Scientist: The target is a helix-turn-helix protein from Pseudomonadota, with this sequence: MELITGAQIRMARGYLRWSIKDLSNKAAIGTTTIKRMESANGVPDIKTSILQKIRLTFEDQGIIFIPQNGAGPGVRLKNPLEADQV

The starting binder is a nanobody, numbered sequentially along its chain: QVKLQESGGGLVQPGESLTLSCAVSVRLGEEDPMGWYRQAPGKQREMVASILNDGSTWYLDSVKGRFTVSRDNTKNTVKLQMNSLKPEDTAIYYCNAFLVTEWGDDEYWGQGTQVTVSS

Structure prediction before any mutation:
Amino acid sequence: MELITGAQIRMARGYLRWSIKDLSNKAAIGTTTIKRMESANGVPDIKTSILQKIRLTFEDQGIIFIPQNGAGPGVRLKNPLEADQV
Amino acid sequence: QVKLQESGGGLVQPGESLTLSCAVSVRLGEEDPMGWYRQAPGKQREMVASILNDGSTWYLDSVKGRFTVSRDNTKNTVKLQMNSLKPEDTAIYYCNAFLVTEWGDDEYWGQGTQVTVSS
Repeated sequence: MELITGAQIRMARGYLRWSIKDLSNKAAIGTTTIKRMESANGVPDIKTSILQKIRLTFEDQGIIFIPQNGAGPGVRLKNPLEADQV
Repeated sequence: QVKLQESGGGLVQPGESLTLSCAVSVRLGEEDPMGWYRQAPGKQREMVASILNDGSTWYLDSVKGRFTVSRDNTKNTVKLQMNSLKPEDTAIYYCNAFLVTEWGDDEYWGQGTQVTVSS
């Protein structure tokens, strides 16, 4: 299983327009812990189970995590944007 | 050693209220979330409510307006006031806390307390 990175956490939060407090409440992870995980671009130094909680929280919101594969890691939307929202 | 102890569960009629309480054996950090999960028979455990040290809260949509989470950091407790209870609220309710320790950041669980709302 590929581990998500601090950069990817920031990308996902940016799309959802979530504050760190929003993520903290929805994932049940401390805000200080989230700040530390996002402080760098690489895989955070934290238990895999905590990274998995964040991954699942974002995936439940329609985020797909894209691993490094020739290009750097990223995110994309599971569902296309609706055409009638202009 | 971190211990979480729930109390306040029981059998009630629809429309009645219960207050759950959770005591934590160690001092909580300022930003540790605390909260409540529930698990009905045959279902996956789901988060019901959470509260940050600054009082910010989140609620599952199906309980908004009926349930209120609160915390008292002086007493290291979190409470869940459950009003207007429905049969679908029947579950084992678990206290959960996320703690930052010298050994790492992790979550901790209580043993659960049964809430039964008769149908």

All structures and binding outcomes here are computed, not measured.

The first trial is D105G, in the binder's CDR3. What does that aspartate do?

Colleague: It forms a salt bridge with target R36, and rests against and hydrogen-bonds to target T33. With glycine, predicted affinity decreases. G105 only grazes target K47 and I50. The backbones of binder E102 and G104 bond to R36 and T33, apparently without making up for the charged side chain.

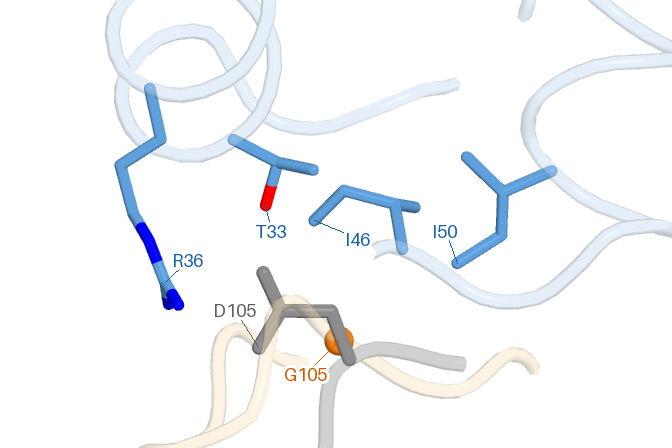
D105G, with the old side chain gray, the new residue orange, and target T33, R36, I46 and I50 blue. In every panel, a dashed line is a polar contact in that particular model; the text goes by what most predictions agree on, which may be fewer bonds.

Scientist: What about L52G, in CDR2?

Colleague: The leucine lies against K21, S24 and N25 on a target helix. Predicted binding is weaker without it. Glycine scarcely reaches K21 and N25, and a hydrogen bond to N25 passes from binder S50 to S56. The leucine's bulk probably helps cover this helix.

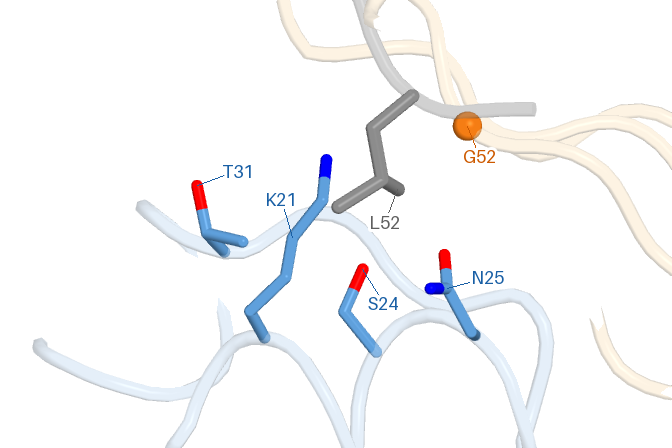
L52G beside target K21, S24, N25 and T31.

Scientist: And D106E, in CDR3?

Colleague: D106 sits against target K47 in a salt bridge. The variant is predicted to bind more weakly. Glutamate keeps both interactions, and binder D105 gains contact with target I46, so the contacts don't explain the loss.

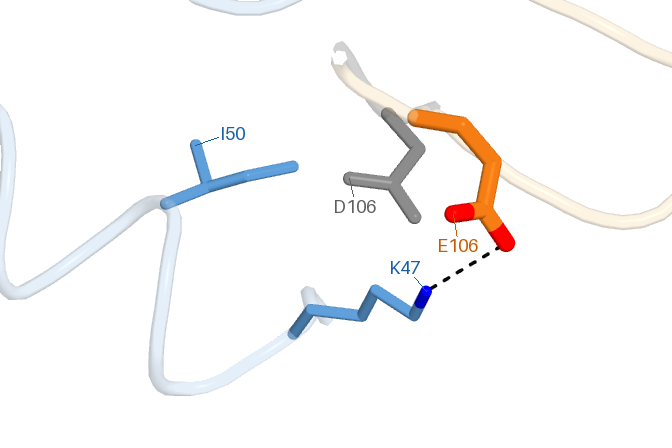
D106E with target K47 and I50.

Scientist: What if that partner of K47 becomes neutral, with D106N?

Colleague: Predicted affinity decreases. Asparagine still touches the lysine, but a hydrogen bond replaces the salt bridge, which may provide less attraction. The starting sequence remains the best design so far.

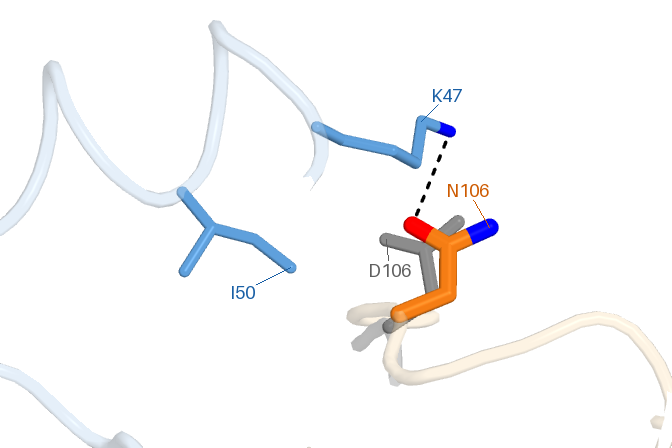
D106N with target K47 and I50.

Scientist: How does S50P fare, in CDR2?

Colleague: The serine hydrogen-bonds to the side chain and backbone of target N25. With proline, predicted binding is stronger, and the change is carried forward. P50 only brushes target N25 and A28, and binder M47 leaves target K26. However, binder Y37 now bonds to target K53, binder W58 bonds to the N25 backbone, and binder E107 meets target I50. Proline may help by altering how its neighbors settle.

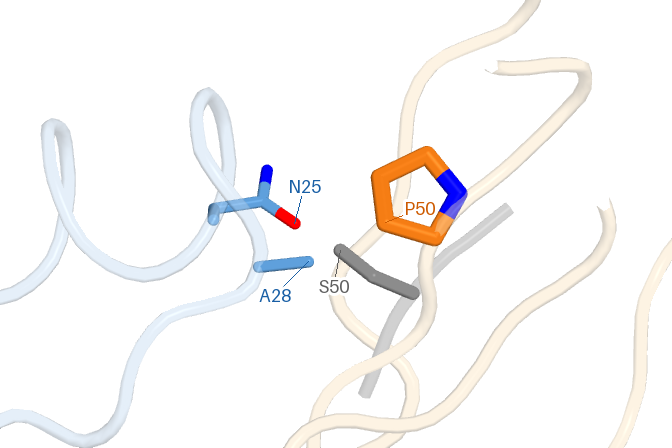
S50P near target N25 and A28.

Scientist: On that background, what does P33I do in CDR1?

Colleague: P33 nestles against the target loop of A28, I29 and G30. Predicted affinity decreases sharply. Isoleucine retains only A28 and the binder shifts. Despite some new packing elsewhere, binder E31 loses its bonds to target T31 and T32, and binder L52 leaves target K21. The branched side chain probably fits this loop less well than the compact ring.

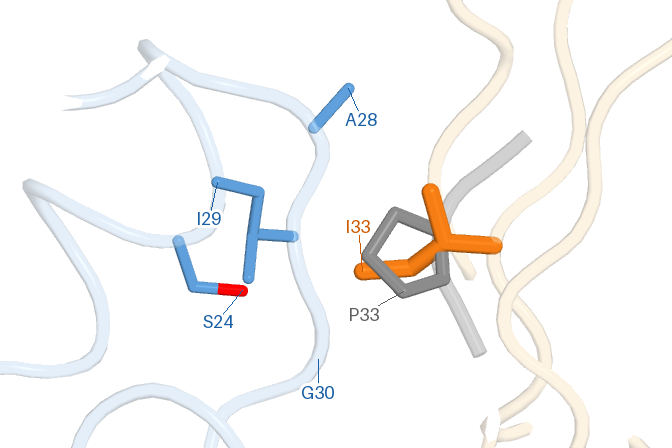
P33I with target S24, A28, I29 and G30.

Scientist: What happens with F98S, in CDR3?

Colleague: The phenylalanine spans target I29, G30, T33 and I50. The serine variant is predicted to bind more weakly. It makes only glancing contact with A28 through G30, and binder E107 comes off I50. A small polar group likely leaves this largely nonpolar patch poorly covered.

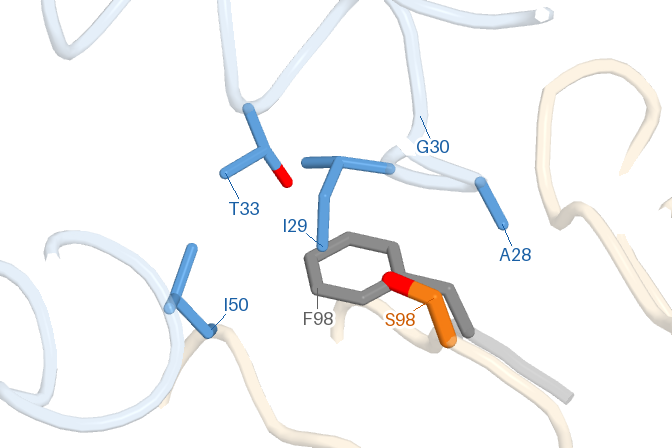
F98S among target A28, I29, G30, T33 and I50.

Scientist: Back at the proline facing the target's A28 to G30 loop, what about P33R?

Colleague: Predicted binding is much weaker. No reliable bound arrangement emerges, so there are no new contacts to interpret. As with isoleucine, a larger residue may simply not fit.

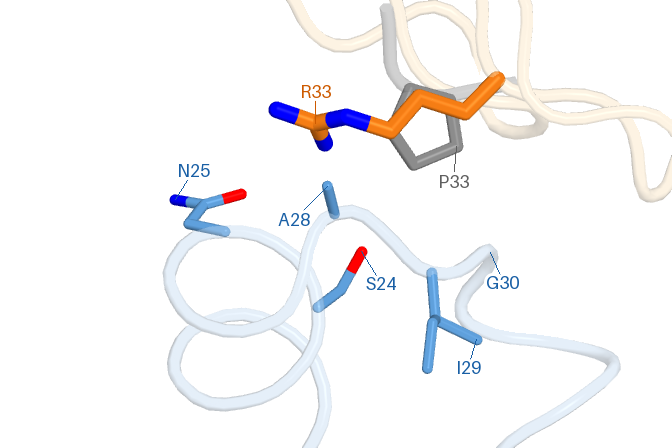
P33R with target S24, N25, A28, I29 and G30.

Scientist: And F98V, replacing the ring that covers target I29, G30, T33 and I50?

Colleague: There is a large decrease in predicted affinity. Valine touches target I50 and K53 but loses the rest, while binder N96 and E107 gain bonds to target K53 and S49. Being hydrophobic seems insufficient without the ring's reach, though the contacts don't show why valine fares worse than serine.

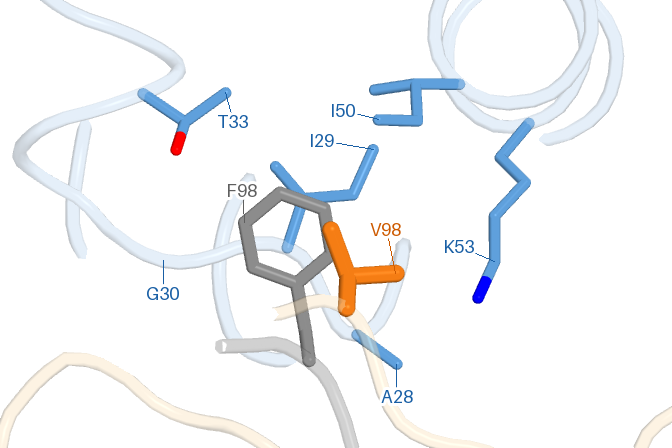
F98V among target I29, G30, T33, I50 and K53.

Scientist: D105H changes the aspartate that holds target T33 and R36. What follows?

Colleague: The variant is predicted to bind far more weakly, and it can't be placed on the target with confidence. Histidine is larger and mostly neutral, so it presumably cannot replace the attraction to arginine.

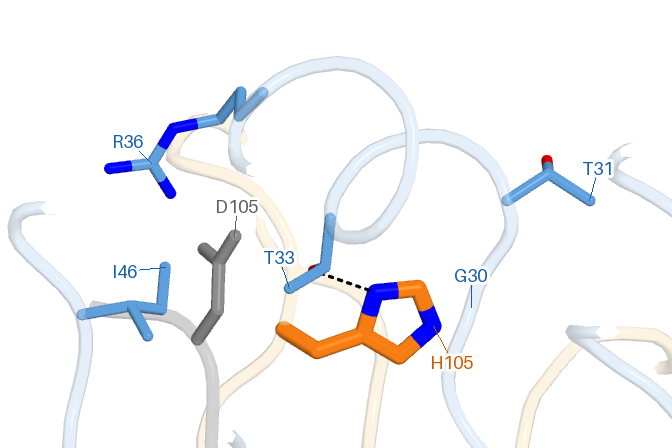
D105H near target G30, T31, T33, R36 and I46.

Scientist: How about D105T, at the same site?

Colleague: Predicted affinity decreases greatly here too, with no dependable structure for the complex. Threonine is small and can hydrogen-bond, which suggests that the missing carboxylate matters beyond any effect of size.

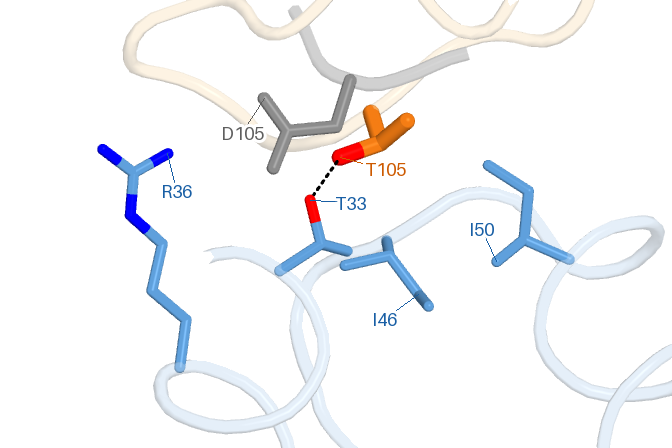
D105T near target T33, R36, I46 and I50.

Scientist: And an aromatic residue there, D105Y?

Colleague: Again predicted binding is far weaker, and the binder's placement is uncertain. An aromatic ring can stack on arginine, but here that appears to be no substitute for the salt bridge.

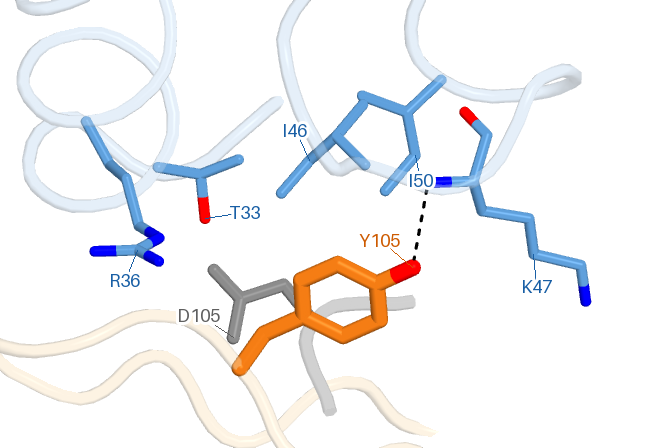
D105Y near target T33, R36, I46, K47 and I50.

Scientist: What does S56R do, in CDR2?

Colleague: The serine only skims target K21 and N25. With arginine, predicted affinity increases, making S50P/S56R the best design so far. R56 forms a salt bridge with target D22, lies along K21 and N25, and bonds to N25 through its own backbone. These gains probably outweigh having its positive charge close to that of K21.

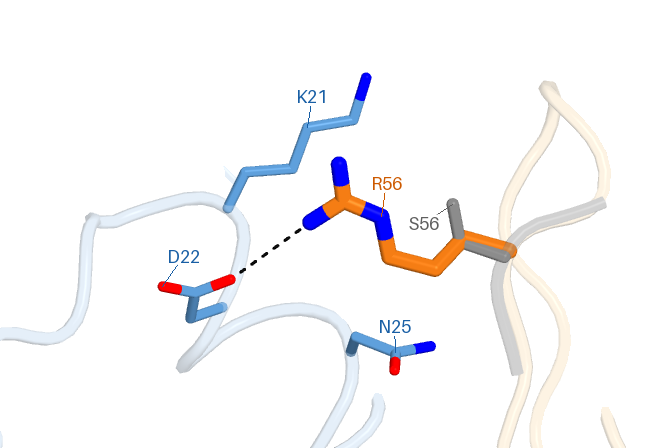
S56R beside target K21, D22 and N25.

Scientist: With R56 present, what about P50S, reverting the proline that lightly touches target N25 and A28?

Colleague: Predicted binding is weaker, so proline stays. Serine recovers its bonds to N25 and binder M47 returns to target K26, but R56 loses its packing and backbone bond with N25. Serine may compete with R56 for that residue, although this can't be the whole reason, since proline is also favored without the arginine.

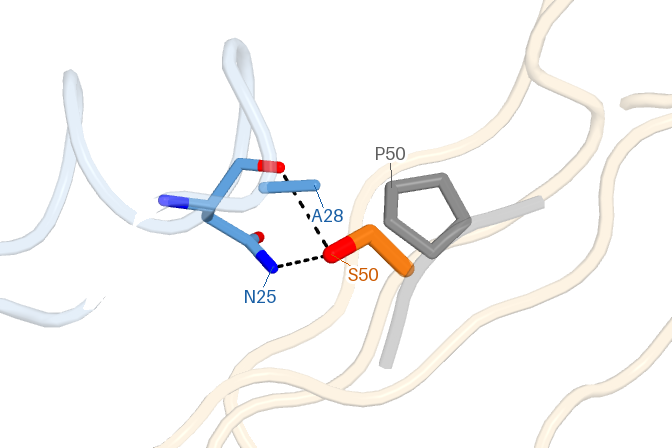
P50S near target N25 and A28.

Scientist: What about W103N, in CDR3?

Colleague: The tryptophan has no persistent contact with the target. Predicted affinity is essentially unchanged, and the change isn't kept. Asparagine doesn't engage the target either, which likely explains the tolerance, though binder M47 picks up contact with target A28.

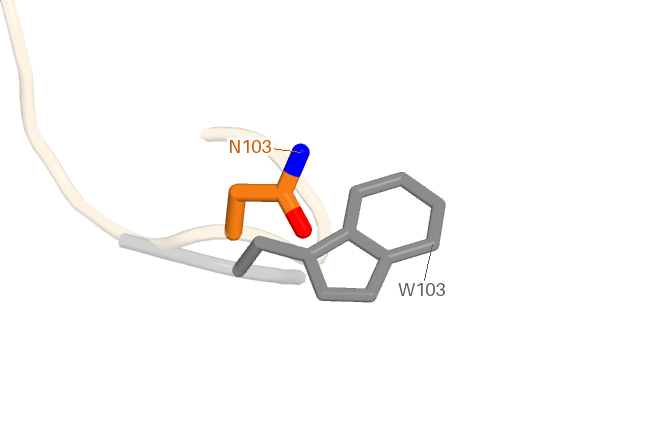
W103N, with no target residue near enough to draw.

Scientist: How does D105G behave on the S50P/S56R background?

Colleague: Here the aspartate touches target I46 as well as holding T33 and R36. The variant is predicted to bind much more weakly, with no trustworthy bound position. The loss is larger than on the starting sequence, perhaps because the neighboring backbone no longer compensates.

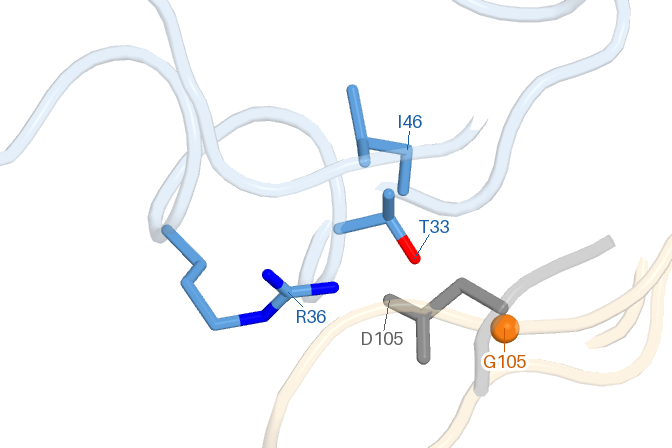
D105G overlaid on the earlier design's pose, with target T33, R36 and I46.

Scientist: And F98E, at the ring lying across target I29, G30, T33 and I50?

Colleague: Predicted affinity decreases steeply, and the geometry of the complex is unresolved. Glutamate gives up the broad ring, and burying its charge between isoleucines would probably be costly.

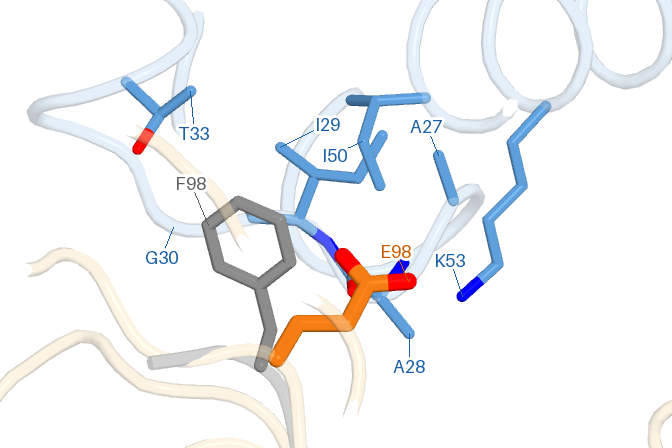
F98E overlaid on the earlier design's pose, with target residues including I29, G30, T33 and I50.

Scientist: Which design is best overall?

Colleague: S50P/S56R, which is predicted to bind more tightly than the start, with moderate confidence in its modelled interface. Its sequence is: QVKLQESGGGLVQPGESLTLSCAVSVRLGEEDPMGWYRQAPGKQREMVAPILNDGRTWYLDSVKGRFTVSRDNTKNTVKLQMNSLKPEDTAIYYCNAFLVTEWGDDEYWGQGTQVTVSS

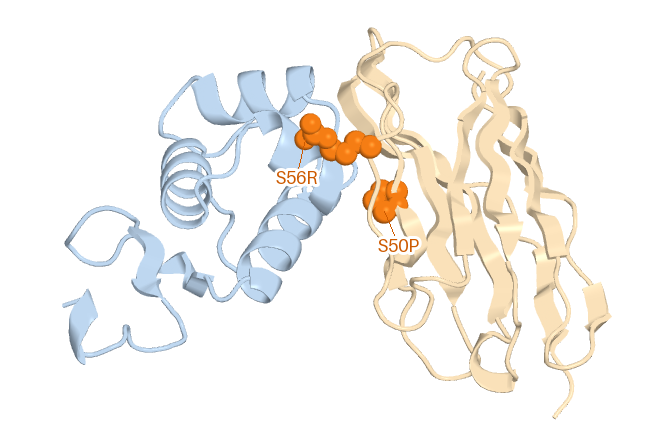
The whole final complex, with the target pale blue, the binder pale orange, and the P50 and R56 side chains as orange spheres.

Scientist: So what does this target want from a binder?

Colleague: The predictions favor a compact proline at binder position 33 against the target's A28 to G30 loop, a broad phenylalanine at 98 across target I29, G30, T33 and I50, and aspartate at 105 for target T33 and R36. Aspartate also suits 106, facing target K47, better than glutamate or asparagine. Along the target helix bearing K21 and N25, they favor proline at binder position 50, leucine's bulk at 52, and arginine at 56 to reach target D22. Binder E31, Y37, D54, W58 and E107 add modelled contacts but are untested, while 103 tolerates asparagine.

The predictions argue against larger residues at 33, small or charged ones at 98, glycine at 52, and losing the negative charge at 105 or 106. They also caution against judging a residue by its own hydrogen bonds: serine at 50 makes them, yet proline gives stronger predicted binding on both backgrounds.